Target, bacterial elongation factor Ts: MAAATSDDIKRLREETSCGVIDCKKALEEAKGDFNKAKEFLRKRGLEMAAKKSDRAVKEGRVETYIHTGNKIGVLVEVNCETDFVARNEDFCRFSREVAMHIAAMAPENVPALLQQLFVREPGKSIQDLLNELVAKIGENIVVSRFMRFKVGE

Starting binder, an 81-residue minibinder: GVEDFEEKFIDVVEEALEESGGNSTEFMNLAYRKLLKLVEEDEEILEAIEEEAGDDEVEFPIILNSIIKEALRRLLERRAQ

Computed backbone of the complex, before any changes:
Amino acid sequence: MAAATSDDIKRLREETSCGVIDCKKALEEAKGDFNKAKEFLRKRGLEMAAKKSDRAVKEGRVETYIHTGNKIGVLVEVNCETDFVARNEDFCRFSREVAMHIAAMAPENVPALLQQLFVREPGKSIQDLLNELVAKIGENIVVSRFMRFKVGE
Amino acid sequence: GVEDFEEKFIDVVEEALEESGGNSTEFMNLAYRKLLKLVEEDEEILEAIEEEAGDDEVEFPIILNSIIKEALRRLLERRAQ
Repeated sequence: MAAATSDDIKRLREETSCGVIDCKKALEEAKGDFNKAKEFLRKRGLEMAAKKSDRAVKEGRVETYIHTGNKIGVLVEVNCETDFVARNEDFCRFSREVAMHIAAMAPENVPALLQQLFVREPGKSIQDLLNELVAKIGENIVVSRFMRFKVGE
Repeated sequence: GVEDFEEKFIDVVEEALEESGGNSTEFMNLAYRKLLKLVEEDEEILEAIEEEAGDDEVEFPIILNSIIKEALRRLLERRAQ
């Protein structure tokens, strides 16, 4: 069995935001194939998010982004199950990044938003980022709605 | 400026439109990915976009999205002739 190297584990953690144990297991299951291990972790995150998708989400935050120059503004509601998660650093960062992404990419609606490639990391969709966050936090998380204004539209 | 590269942008958008089969979300993802690749491979195009975007990392993708929309508009005008 090909052993996971410490360099591969560090790199996989950086690229996926997964924990050391999960990255090591993924590399072992992929027999040392880094790209295959990365895909295993992505698929696992999707499966974990699907298991939680039916849970009610009544907490969350409204995030705002005003682009430099004040010509584009965004409000987005991101929901989770508990107020504890609503204040969690990873949850708040996700919310801010989604708001900035909406400003840049002008999705028509939430389904379109979720399918768009994330502007800061175009190898991942917004759905992928959401699935990763759900897997890390362990609560259902939903992007519920947004508004984007651009001056003159 | 960015205007100097219109034909290359239209070519990218035309490829994305044909490959997506008209699905609007798939089109935008393909167009963005192809345009980003073109920009990364062509220093003159990258420089023109960076000059317009400045140091704002959100402005860069805003400009790319605008390029896609304008190129699509121009492509559709040509096909309507």

The target's site combines nonpolar side chains, including Met100, Ala104, Met105, Leu117 and Val119, with polar ones such as His67, Thr68, Gln115, Gln116 and Arg120. The binder meets it mainly through helices 2 and 4.

All structures and changes in binding here come from computation, not measurement. Each variant carries substitutions in the binder and is compared with the reference, the best design so far.

## Variant 1: Asn23Asp

Does Asn23Asp strengthen binding to the target?

Prediction: No, binding stays about the same. This loop position makes no steady contact with the target as either an amide or an acid. The starting binder remains the reference.

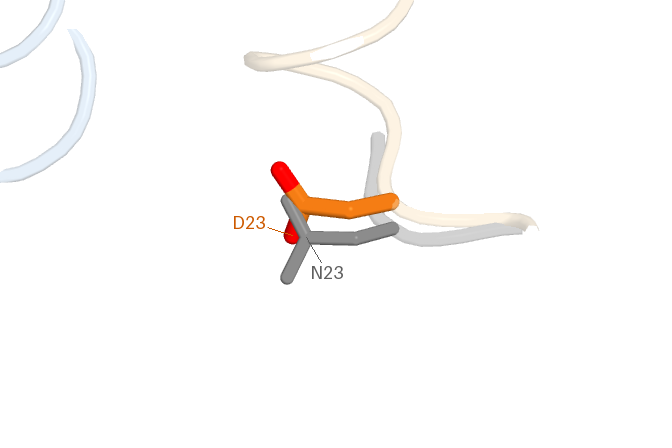
Asn23Asp, with the old side chain gray and the new one orange; target residues, blue in other close-ups, are too distant to appear. Throughout, dashed lines are the polar contacts of just the one model drawn; only those that persist from model to model count as bonds in the text.

## Variant 2: Leu36Gln, Glu57Asn, Val58Phe

Does the variant with Leu36Gln, Glu57Asn and Val58Phe bind more tightly than the reference?

Prediction: No, far less tightly. In the reference, Leu36 grazes the target's Pro122, Glu57 forms a salt bridge with its Arg120, and Val58 nestles against its Tyr65, His67 and Met100. The variant cannot be placed reliably, so lost charge pairing and crowding by phenylalanine are only possible causes.

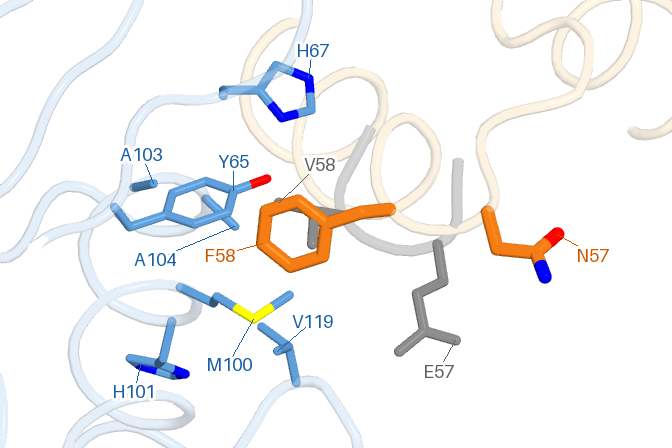
Val58Phe and Glu57Asn, with target residues including Tyr65, His67 and Met100.

## Variant 3: Tyr32His

Is the target held more tightly with Tyr32His?

Prediction: No; binding is weaker. Both rings lie against the target's Met105 from helix 2, so the contacts do not explain the loss. The smaller, more polar histidine may cover this nonpolar surface less well.

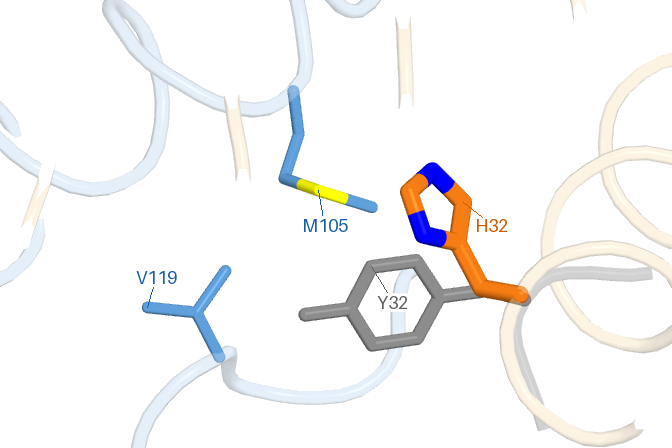
Tyr32His beside the target's Met105 and Val119.

## Variant 4: Thr25Val

Does Thr25Val strengthen binding?

Prediction: Yes, it strengthens binding. Threonine on helix 2 touches the target's Gln115, while valine also reaches Ala112. Trading a hydroxyl for a methyl plausibly suits that small nonpolar neighbour. Elsewhere, the binder's Glu59 settles against target His67, and its Asn65 gains a hydrogen bond to the backbone of target Ala104. This variant becomes the reference.

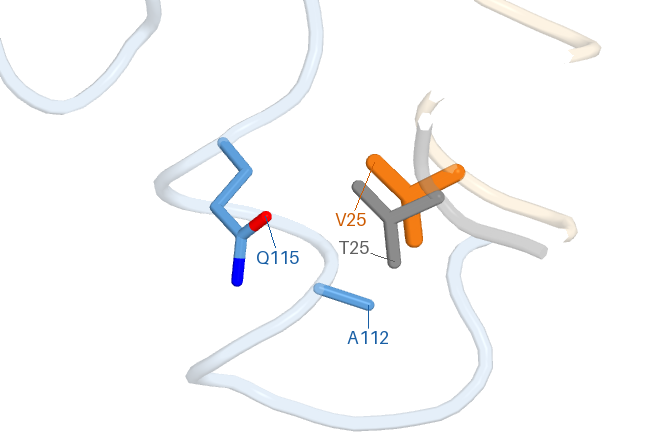
Thr25Val beside the target's Ala112 and Gln115.

## Variant 5: Asn23Asp, Pro61Tyr

Does the variant with Asn23Asp and Pro61Tyr bind more tightly than the reference?

Prediction: Yes, far more tightly. Proline on helix 4 contacts the target's Ala104 and Val119, whereas tyrosine spans Met100, Val119 and Arg120. The binder's Tyr32 gains a hydrogen bond to the Val119 backbone and its Val25 reaches target Gln116, although Glu59 loses its new packing.

Asp23 still makes no steady contact and changed little alone, so Tyr61 is the likely cause, perhaps because it covers more surface and suits a helix better than proline. Both substitutions carry forward.

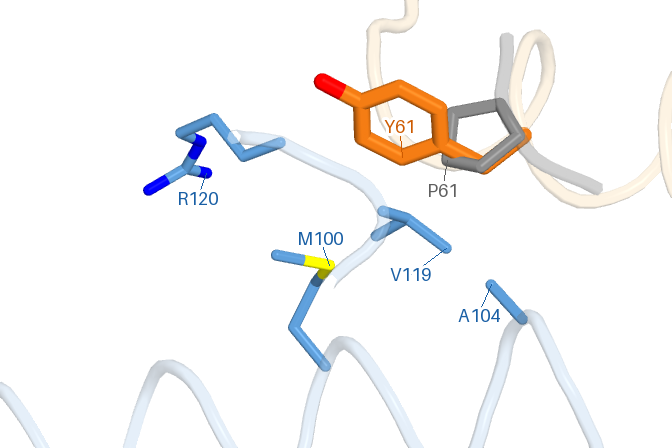
Pro61Tyr among the target's Met100, Ala104, Val119 and Arg120.

## Variant 6: Tyr32Gln

Is the target held more tightly with Tyr32Gln?

Prediction: No; binding is much weaker. Tyrosine rests on the target's Val119 and Pro122 and hydrogen-bonds to the Val119 backbone. Glutamine only brushes this region, suggesting that a flexible amide cannot replace the ring. Among other shifts, the binder's Tyr61 picks up a bond to that backbone but loses target Met100.

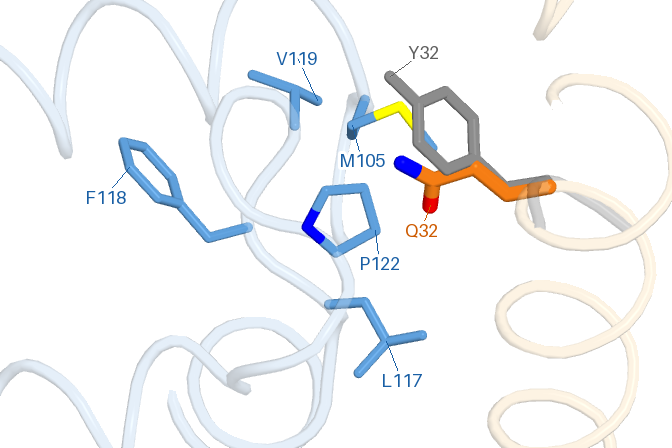
Tyr32Gln with the target's Met105, Leu117, Phe118, Val119 and Pro122.

## Variant 7: Tyr32Phe

Does Tyr32Phe strengthen binding?

Prediction: No, binding gets weaker. Phenylalanine lies against the target's Met105 and Val119 but lacks the backbone hydrogen bond and the Pro122 contact, and the binder's Tyr61 again loses Met100. The loss is milder than with glutamine, suggesting that ring and hydroxyl both contribute.

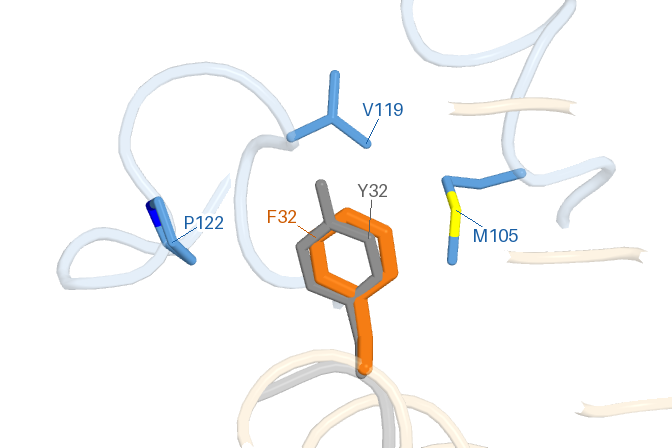
Tyr32Phe with the target's Met105, Val119 and Pro122.

## Variant 8: Asn29Met, Tyr32Phe, Arg33Val

Does the variant with Asn29Met, Tyr32Phe and Arg33Val bind more tightly than the reference?

Prediction: No, far less tightly. All three original residues hydrogen-bond to the target's backbone: Asn29 at Gln115 and Leu117, Tyr32 at Val119, and Arg33 at Pro122. Nonpolar replacements presumably forfeit these bonds, though there is no dependable model of the complex to inspect.

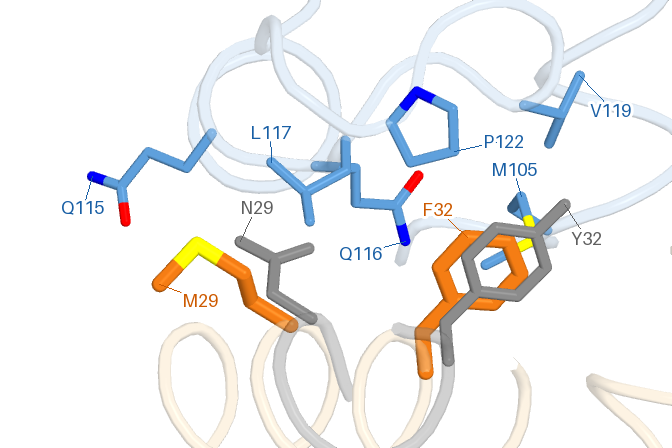
Tyr32Phe and Asn29Met, with target residues including Gln115, Leu117 and Val119.

## Variant 9: Asp56Glu, Val58Gln

Is the target held more tightly with Asp56Glu and Val58Gln?

Prediction: No; binding is weaker. Glu56 preserves the loop's hydrogen bond to target Thr68. Gln58 keeps valine's neighbours and adds a bond to the target's Met100 backbone. However, the binder's Tyr61 and Val25 lose contact with Met100 and Gln116, respectively. The extra bond may not repay that lost packing and the cost of burying an amide.

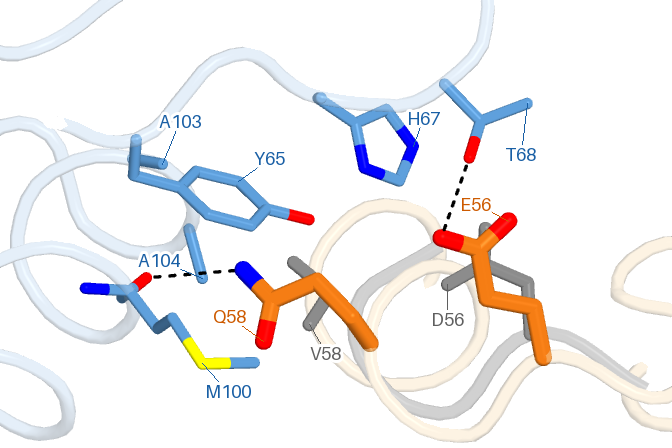
Val58Gln and Asp56Glu, with target residues including Tyr65, His67, Thr68 and Met100.

## Variant 10: Val25Ile, Asn29Asp

Do Val25Ile and Asn29Asp strengthen binding?

Prediction: No, binding gets much weaker. Ile25 keeps the target's Ala112 and Gln115 but loses Gln116. Asp29 retains the bond to the target's backbone at Leu117 but not at Gln115, plausibly because aspartate lacks asparagine's hydrogen-bond donor. Either substitution could contribute.

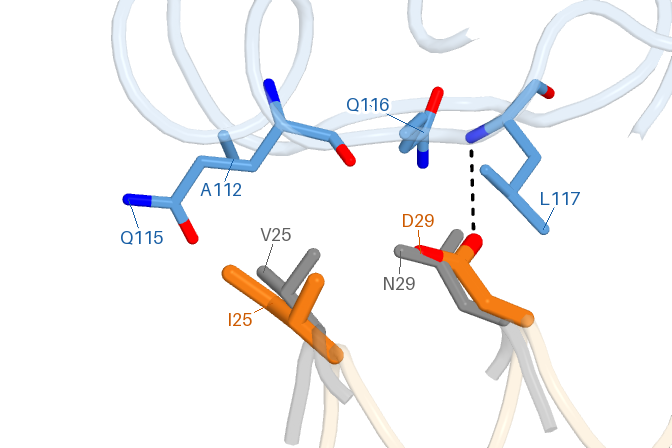
Asn29Asp and Val25Ile with the target's Ala112, Gln115, Gln116 and Leu117.

## Variant 11: Glu57Asp, Val58Lys, Glu59Arg

Does the variant with Glu57Asp, Val58Lys and Glu59Arg bind more tightly than the reference?

Prediction: No, far less tightly. No trustworthy bound arrangement emerges, so the cause is uncertain. The substitutions shorten the acid paired with target Arg120, put a charge where valine packed, and replace the glutamate bonded to target His67.

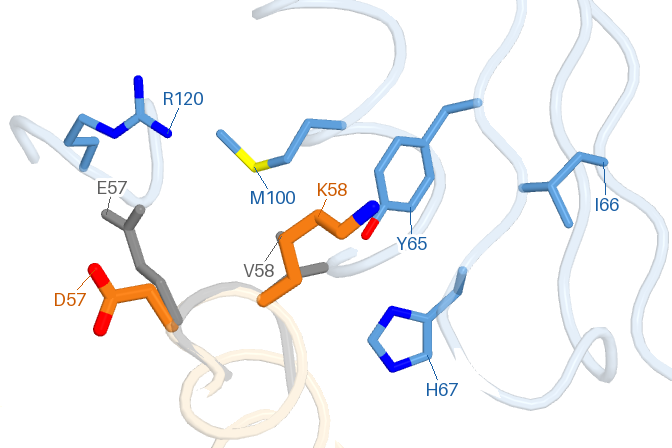
Val58Lys and Glu57Asp laid onto the reference pose, with target residues including Tyr65, His67, Met100 and Arg120.

## Variant 12: Asn29Ser, Glu59Gln

Is the target held more tightly with Asn29Ser and Glu59Gln?

Prediction: No; binding is much weaker. Gln59 still hydrogen-bonds to the target's His67, but Ser29 loses both backbone bonds and touches only Leu117. Serine's short reach is the likelier explanation, although the lost charge at position 59 may also matter.

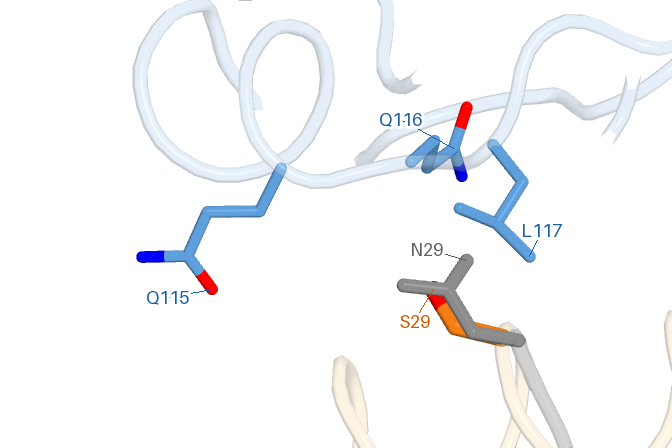
Asn29Ser beside the target's Gln115, Gln116 and Leu117.

## Variant 13: Asn29Thr, Glu57Gln, Ile62Lys

Do Asn29Thr, Glu57Gln and Ile62Lys strengthen binding?

Prediction: No, binding gets much weaker. The binder gives up its backbone-binding amide, the charge that pairs with target Arg120, and a nonpolar side chain against target His67 and Ala104. Any of these could matter, and the modelled complex is too uncertain to say which.

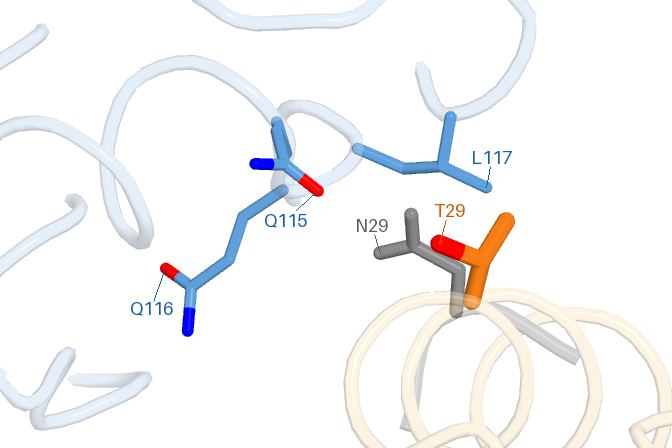
Asn29Thr laid onto the reference pose, with the target's Gln115, Gln116 and Leu117.

## Variant 14: Met28Gln, Arg33Leu, Leu46Ala

Does the variant with Met28Gln, Arg33Leu and Leu46Ala bind more tightly than the reference?

Prediction: Yes, more tightly. Met28 on helix 2 only grazes the target's Met105, whereas glutamine packs against it and hydrogen-bonds to its backbone and to target Gln116. Leu33 trades arginine's backbone bond for nonpolar contact with the target's Leu117 and Pro122. Position 46, on helix 3, makes no steady contact either way, while the binder's Ile62 now reaches target Ile72.

A closer fit along helix 2 may explain the gain, but no substitution is tested alone. All three enter the reference.

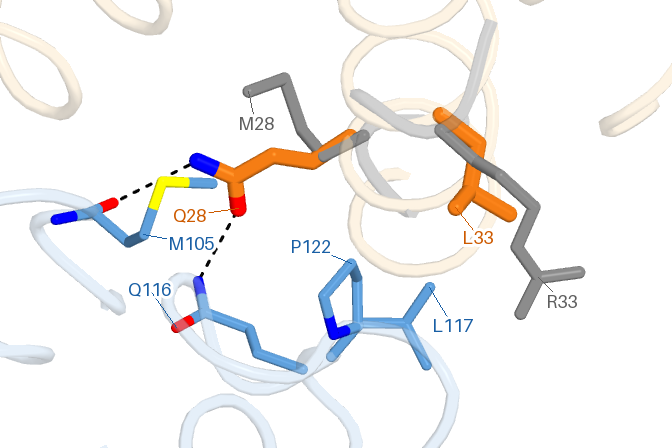
Arg33Leu and Met28Gln with the target's Met105, Gln116, Leu117 and Pro122.

## Variant 15: Asn29Leu, Tyr61Leu, Ile62Phe

Is the target held more tightly with Asn29Leu, Tyr61Leu and Ile62Phe?

Prediction: No; binding is much weaker. Leucine offers neither Asn29's hydrogen bonds nor Tyr61's broad ring, and phenylalanine may crowd the target's His67, Ile72 and Ala104, where isoleucine fits. These remain inferences, since the variant has no reliable placement.

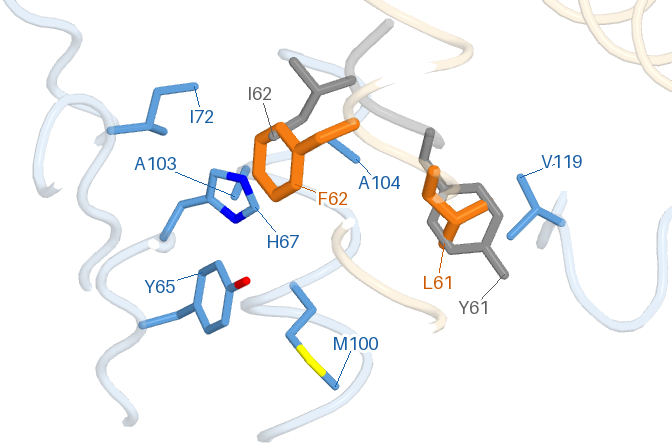
Ile62Phe and Tyr61Leu, with target residues including His67, Ile72, Met100 and Val119.

## Variant 16: Val25Ala, Leu33Val

Do Val25Ala and Leu33Val strengthen binding?

Prediction: No, binding stays about the same. Ala25 keeps only target Gln115, Val33 merely skims target Leu117 and Pro122, and the binder's Gln28 loses its hydrogen bonds. The contacts do not explain this tolerance, which cautions against crediting those bonds for the earlier gain. The reference stands.

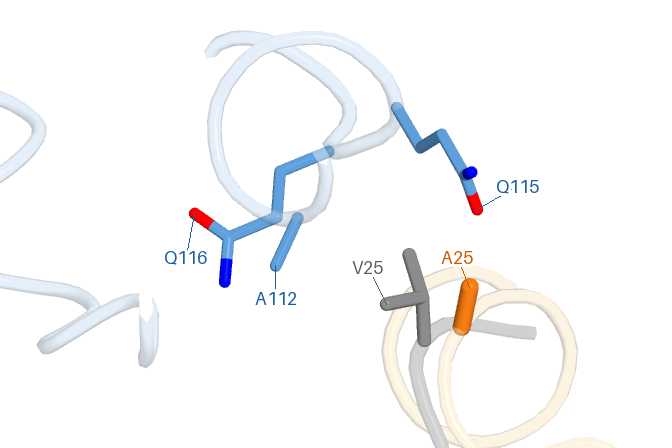
Val25Ala beside the target's Ala112, Gln115 and Gln116.

## Variant 17: Asn29Tyr, Lys69Val

Does the variant with Asn29Tyr and Lys69Val bind more tightly than the reference?

Prediction: No, far less tightly. Tyr29 touches target Leu117 without asparagine's backbone bonds, and the binder's Val25 and Gln28 lose contacts too, as though the ring displaces helix 2. Lys69 on helix 4 only grazes target Ala106 and valine makes no steady contact, so position 29 is the likelier cause.

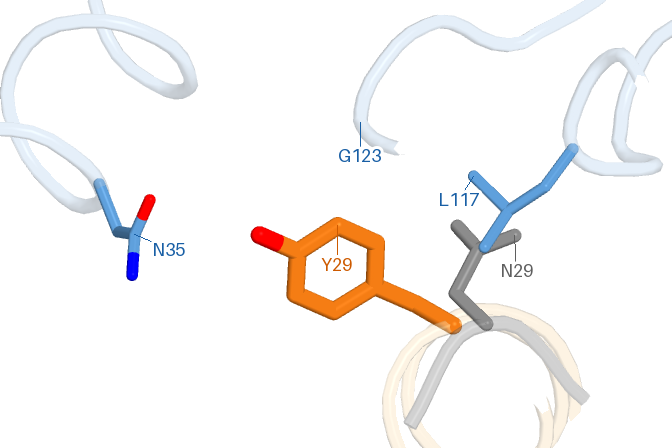
Asn29Tyr, with the old binder laid onto the new pose, near the target's Asn35, Leu117 and Gly123.

## The resulting design

Variant 14 is the best overall, with predicted binding far stronger than at the start. It carries Asn23Asp, Thr25Val, Met28Gln, Arg33Leu, Leu46Ala and Pro61Tyr.

Final sequence: GVEDFEEKFIDVVEEALEESGGDSVEFQNLAYLKLLKLVEEDEEIAEAIEEEAGDDEVEFYIILNSIIKEALRRLLERRAQ

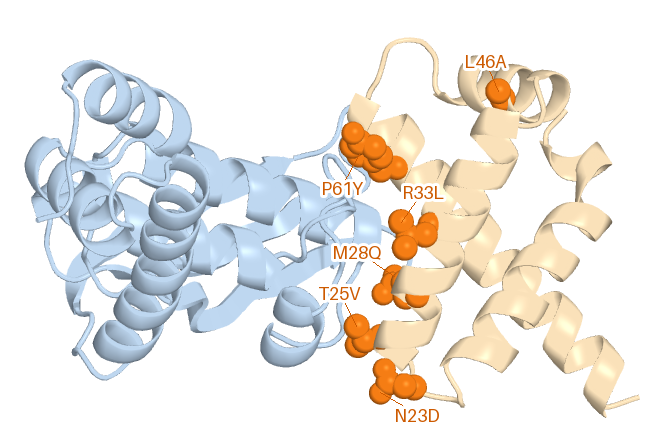
The final complex, with the target pale blue, the binder pale orange and side chains that differ from the start as orange spheres.

## What does this target want?

On binder helix 2, the predictions favor side chains that both pack and hydrogen-bond to the target's backbone from Gln115 to Val119. Tyr32 outperforms histidine, glutamine and phenylalanine. Every variant lacking Asn29 fares far worse, though each also carries other substitutions. Valine is favored over threonine at position 25. Gln28 and Leu33 belong to a favorable combination, yet smaller nonpolar residues at 25 and 33 are tolerated together.

On helix 4, the predictions favor Tyr61 across the target's Met100, Val119 and Arg120. Evidence from combined substitutions also supports keeping the branched, nonpolar Val58 and Ile62, with Glu57 facing target Arg120 and Glu59 facing target His67.

The predictions argue against replacing the binder's Asn29 or Tyr32, and against putting polar, charged or aromatic side chains at 58, or charged or aromatic ones at 62.